Designing a minibinder for a HigA family antidote protein

The surface this binder covers combines a patch of phenylalanine and leucine side chains, displayed on helices, with neighboring loops, one of them rich in arginine. It belongs to an addiction module antidote protein of the HigA family from Betaproteobacteria. The binder has 68 residues and meets this surface with two helices.

Target sequence: MIVATSNPALGAGTSKGPRLFFRRRAPLHPGRFLDSRFLKPLAISQDKLASALGISRRRVNELVRGRRAISADTALRLGRYFDTGPEFWLGLQQAWDNYLAWRAWHQGHVAAEPRFREDPAR

Starting binder: MTPEEKKARLLELIEAFISFVKFWLSVADKLIKEDANDPKTQAFVKTMKEDIAEDIPGFLDQLKEVLQ

In silico complex, binder last:
Amino acid sequence: MIVATSNPALGAGTSKGPRLFFRRRAPLHPGRFLDSRFLKPLAISQDKLASALGISRRRVNELVRGRRAISADTALRLGRYFDTGPEFWLGLQQAWDNYLAWRAWHQGHVAAEPRFREDPAR
Amino acid sequence: MTPEEKKARLLELIEAFISFVKFWLSVADKLIKEDANDPKTQAFVKTMKEDIAEDIPGFLDQLKEVLQ
């Protein structure tokens, strides 16, 4: 997974890494992905995950609500717990960041955004 | 874009897709080994299949763009 730190997503340059994590539409926020694809199907509670990762329940809640990015530290912990390695979680975060940068560049910073967050940050 | 840049991008796309699938398979294999008939295991496997299938068209589109 490519890490595009400056992320200058120009239309003429499509050499950037994977387009939005192989989807034809907006990717999920990585915390929403964690919740919908792992926690919910496996019936892993937020408390159990927090305990397993050694982080606060509040941080887990913020992640699954899409209000907190997956940091490198969290990616290492998730990668260890799920036996995926940290690259999977870092890749999800990068796909989300790339999507936001691409959208802002091509659509003037605002577009109809899927509702991944419950808070009124709008 | 140079041939070397195209090659690097193709490799990154392929590696990302393979890593994505390998992560799913690793978790699924562990769960199936524990109890293949567990409804939670069946739900996870169903979610895995749907998510992978949904990503294939986008992966193919990105490959085509690099090859053009």

All structures and binding effects described here are computed, and none is measured in a laboratory. Each variant makes one substitution in the binder and is compared with the parent sequence, meaning the best design up to that point.

1. Binder W24, in helix 1, rests against target F33 and R37. Briefly, what does W24V do to binding? Prediction: It impairs it greatly. The variant cannot be placed reliably on the target. Valine is probably too short to replace a broad ring that reaches both a phenylalanine and an arginine.

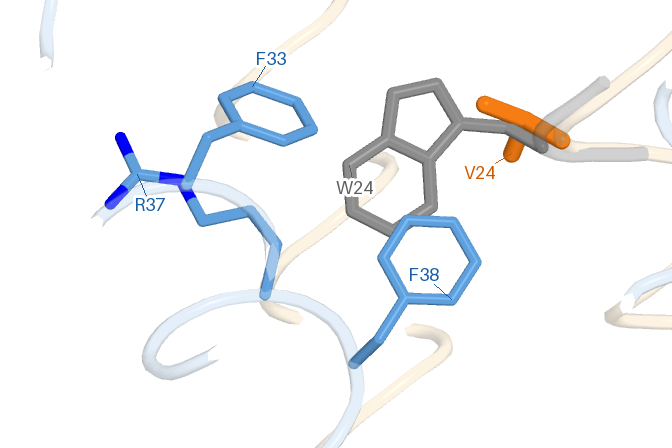
W24V is laid onto the parent's pose beside target F33, R37 and F38, with the old side chain gray, the new one orange and target residues blue. The close-ups each come from a single predicted structure, whose polar contacts are dashed; a bond that most other predictions lack is treated as absent in the text.

2. Binder Q62, in helix 2, lies against target R19. Does Q62Y make the association less stable? Prediction: Yes, much less stable. No dependable bound arrangement emerges, perhaps because a bulky, rigid ring fits poorly where flexible glutamine sits.

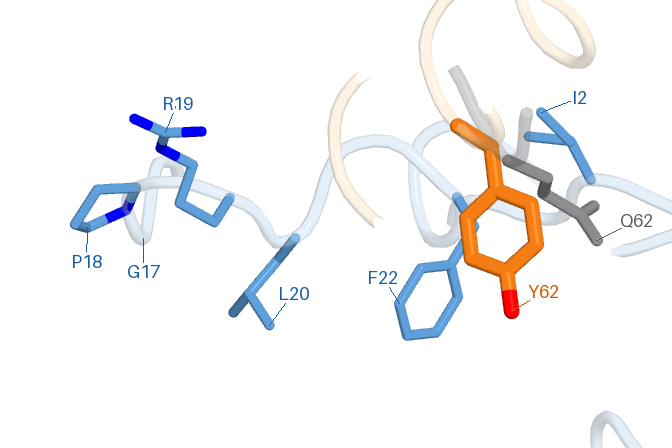
Q62Y is shown with target R19, L20 and F22.

3. Binder D55, in helix 2, touches target F22 and forms a salt bridge with target R23. How does binding shift, if at all, with D55L? Prediction: It shifts sharply downward. The binder's position becomes uncertain. Leucine cannot pair with arginine, and any nonpolar contact it offers apparently fails to compensate.

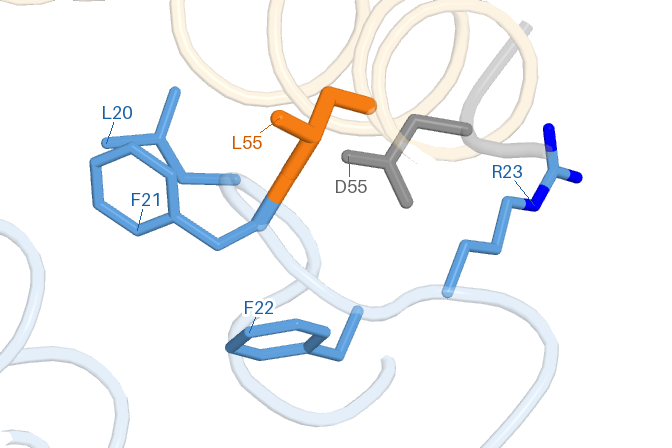
D55L is shown with target F21, F22 and R23.

4. Binder E54, in helix 2, also forms a salt bridge with target R23. What's the binding verdict on E54Q? Prediction: Unfavorable, with far weaker binding. The complex is no longer well defined. Glutamine is about the size of glutamate but neutral, which suggests that the charge matters.

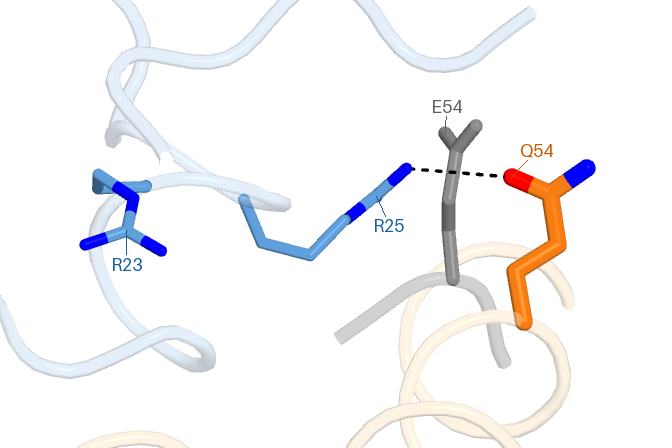
E54Q is shown with target R23 and R25.

5. Binder G58, in helix 2, only grazes target F22, R23 and R24. Keep or toss G58Y? Prediction: Toss; binding worsens greatly. No convincing fit is found. Lacking a side chain, glycine may let the helix approach this loop, where tyrosine would crowd it.

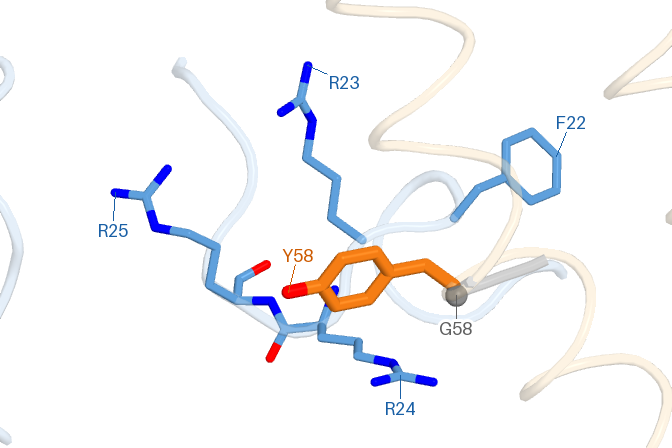
G58Y is laid onto the parent's pose beside target F22, R23 and R24.

6. Binder S26, in helix 1, has marginal contact with target D83. Briefly, what does S26R do to binding? Prediction: It improves it greatly. The arginine hydrogen-bonds to the backbone of target T84, and binder W24 gains contact with target F38. The longer side chain probably anchors a loop that serine can hardly reach. S26R joins the parent sequence.

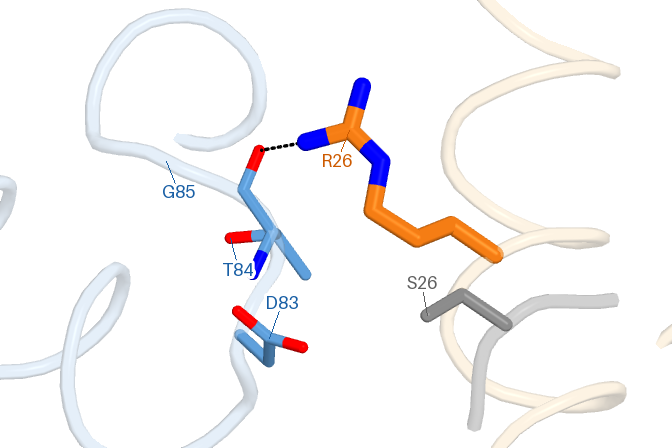
S26R is shown with target D83, T84 and G85.

7. Binder L31, in helix 1, now just brushes target L42. Does L31K make the association less stable? Prediction: Yes, far less stable. Lysine does lie against target L42, so lost contact is not the explanation. A charge beside this nonpolar residue may be costly, or leucine may support the binder's own fold.

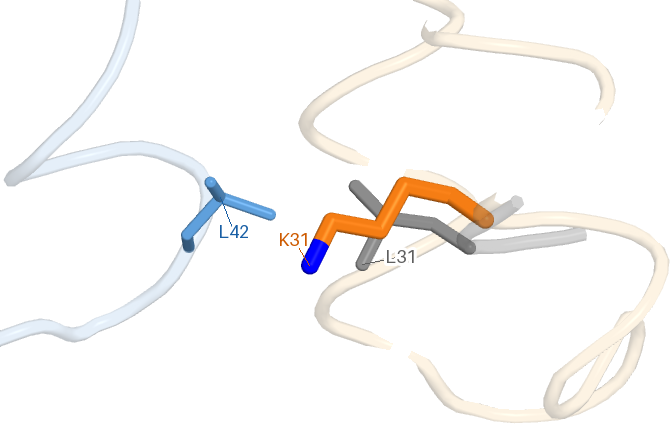
L31K is shown with target L42.

8. Binder D51, in helix 2, sits against target R37 in a salt bridge. How does binding shift, if at all, with D51W? Prediction: It falls steeply. The variant has no trustworthy placement. Tryptophan removes the charge and adds considerable bulk, and either could be responsible.

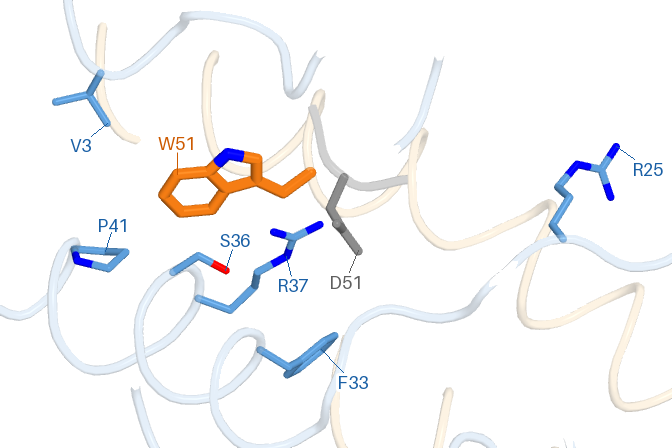
D51W is shown with target R25, F33 and R37.

9. Binder F23, in helix 1, contacts target T84, E87 and F88. What's the binding verdict on F23D? Prediction: Favorable, with much stronger binding. Aspartate still touches target T84 and F88, while the binder repositions so that its F20 reaches target L92 and its W24 reaches target F88. Removing a bulky ring may let these neighbors settle in, although size and charge are not separated here. The parent sequence now carries S26R+F23D.

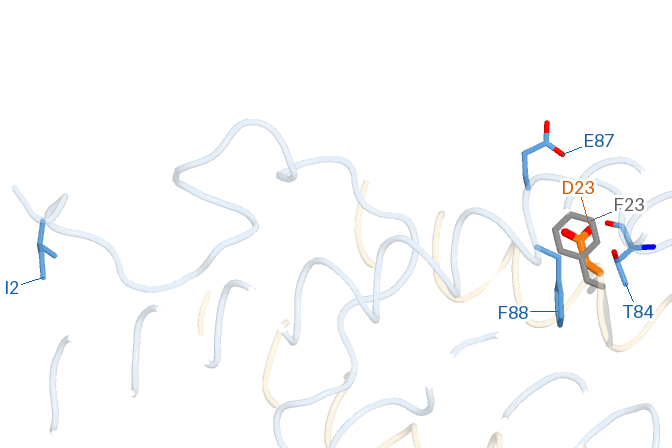
F23D is shown with target T84, E87 and F88.

10. Binder Q62 now lies against target F21 and hydrogen-bonds to its backbone. Keep or toss Q62M? Prediction: Either; binding is about the same. Methionine touches target R23 instead, and binder R26 gains a salt bridge with target D83, which may offset the lost hydrogen bond. The parent sequence keeps glutamine.

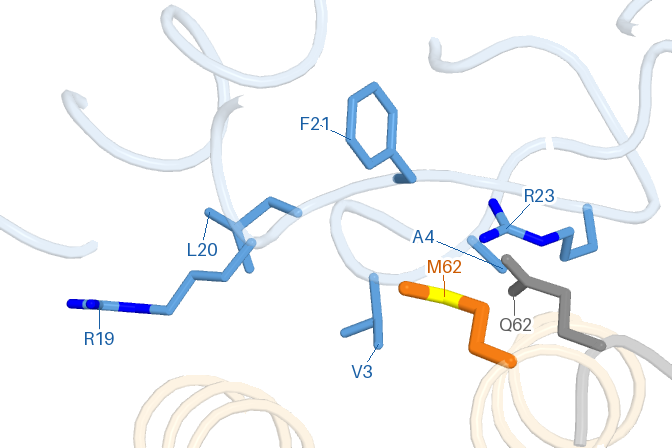
Q62M is shown with target R19, F21 and R23.

11. Binder K30, in helix 1, scarcely reaches target D83. Briefly, what does K30R do to binding? Prediction: It has no real effect. Arginine makes fuller contact with target D83, but binder Q62 loses its hydrogen bond to target F21. The changes may cancel, and lysine stays.

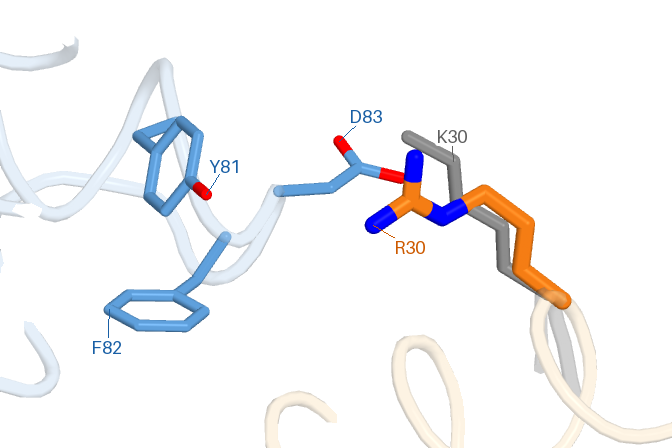
K30R is shown with target Y81, F82 and D83.

12. Binder R9, in helix 1, has no consistent partner on the target. Does R9K make the association less stable? Prediction: No, stability is about the same. The binder sits differently, but lysine likewise finds no lasting partner. Exchanging positive side chains outside the interface probably matters little, and arginine stays.

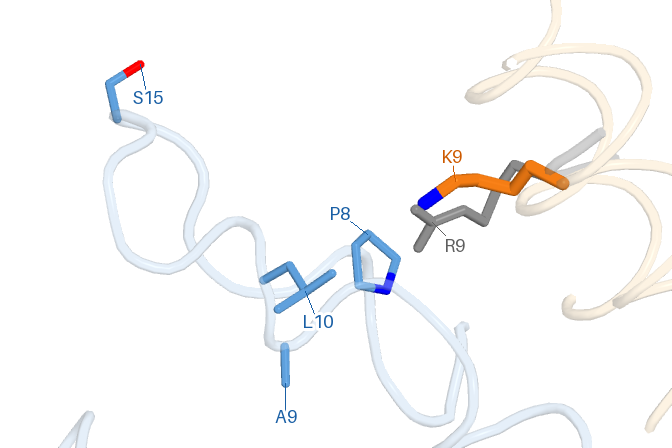
R9K is shown with target P8, A9 and L10.

13. Binder F44, in helix 2, nestles against target F38 and L42. How does binding shift, if at all, with F44M? Prediction: It shifts far downward. The bound arrangement becomes unreliable. Methionine is also nonpolar, so the site seems to need the ring's shape as well as its hydrophobicity.

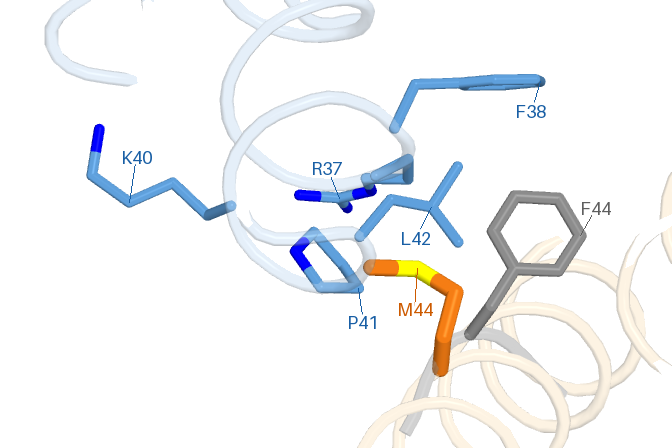
F44M is laid onto the parent's pose beside target F38, P41 and L42.

14. Binder E12, in helix 1, makes no persistent contact with the target. What's the binding verdict on E12D? Prediction: Indifferent, with no real change. Aspartate makes none either and preserves the charge, which probably explains the tolerance. The parent sequence is unchanged.

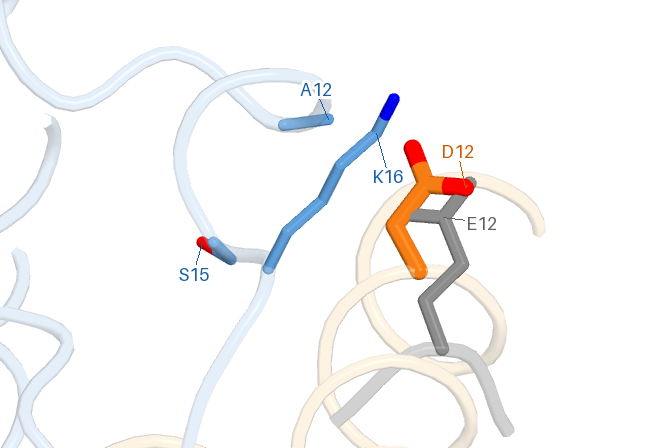
E12D is shown with target A12, S15 and K16.

15. Binder F44 has target F38 and L42 as its partners. Keep or toss F44R? Prediction: Toss; binding worsens severely. The binder cannot be positioned with confidence. Arginine is large, but it likely suits this nonpolar patch poorly, being charged and lacking the aromatic ring.

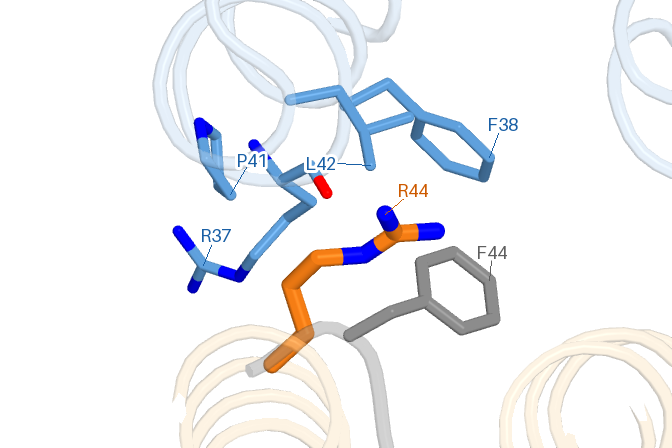
F44R is shown with target R37, F38 and L42.

16. In the current parent sequence, binder D55 no longer engages the target consistently. Briefly, what does D55N do to binding? Prediction: It has essentially no effect. Asparagine touches target F22 and the binder moves. Binder F17, R26 and D51 gain contact with target F22, D83 and F33, respectively, while binder F20 loses target F33 and L92. The contrast with D55L may reflect asparagine's polarity, or the earlier salt bridge already being absent. Aspartate stays.

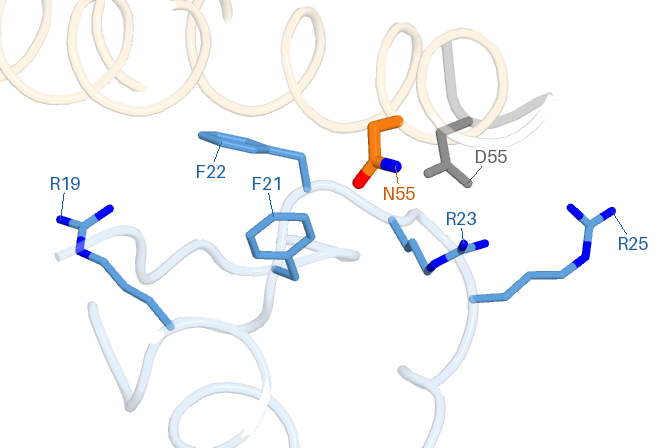
D55N is shown with target F22, R23 and R25.

17. Binder R26 hydrogen-bonds to the backbone of target D83 and T84. Does R26F make the association less stable? Prediction: Yes, much less stable. Phenylalanine touches target D83, but the binder is displaced: its D23 leaves target T84, and its D61 loses a salt bridge with target R24. Together with S26R, this suggests that the position needs both reach and hydrogen-bond donors.

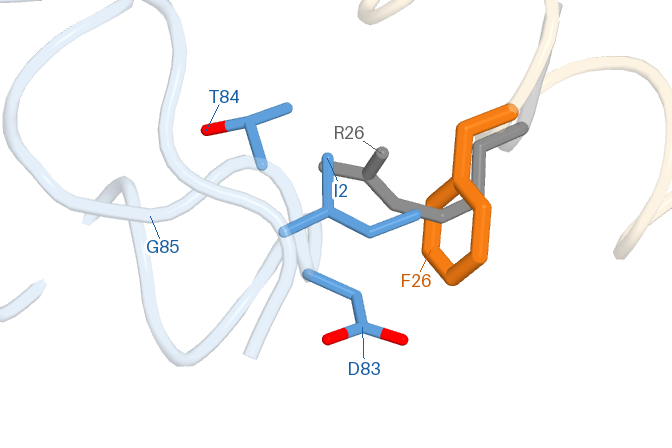
R26F is shown with target D83, T84 and G85.

18. The ring of binder F44 contacts target F38 and L42. How does binding shift, if at all, with F44V? Prediction: It drops sharply. No well-defined complex results. Valine is probably too small to span these partners, and like methionine and arginine it offers no aromatic face.

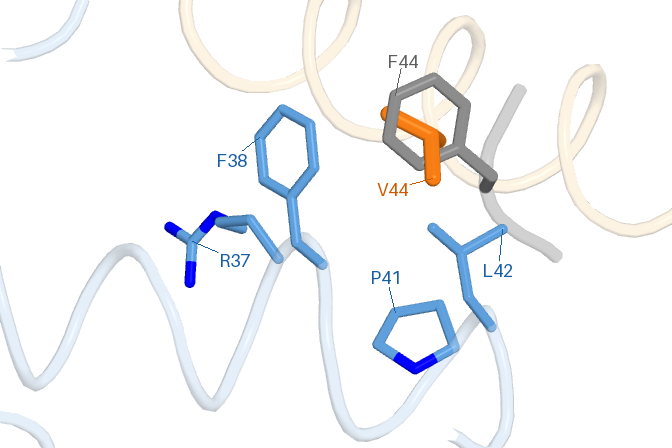
F44V is shown with target F38, P41 and L42.

The best design overall is S26R+F23D. It is predicted to bind far better than the starting binder, with a confidently modelled interface.

Final binder: MTPEEKKARLLELIEAFISFVKDWLRVADKLIKEDANDPKTQAFVKTMKEDIAEDIPGFLDQLKEVLQ

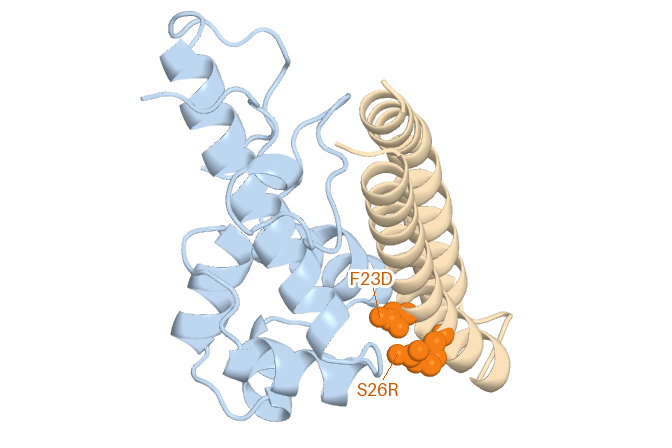
The whole final complex has the target in pale blue and the binder in pale orange, with the side chains changed by S26R+F23D as orange spheres.

For this target, the predictions favor an aromatic core. Binder F20 meets target F33, F88 and L92; binder W24 meets target F33, R37, F38 and F88; and binder F44 meets target F38 and L42. Beside that core, they favor the smaller aspartate over phenylalanine at binder position 23, and a long hydrogen-bond donor, arginine, at position 26 to reach the backbone of target D83 and T84.

Along helix 2, the favored design sets acidic side chains against arginines: binder D51 with target R25 and R37, binder E54 with target R25, and binder D61 with target R24. Conservative substitutions at binder positions 9, 12 and 30 appear neutral, as do D55N and Q62M in the final design. The predictions argue against giving up the rings at binder positions 24 and 44 or the acids at 51 and 54. They also disfavor leucine at 55 in the starting binder, lysine at 31, and bulky aromatic side chains at 26, 58 or 62.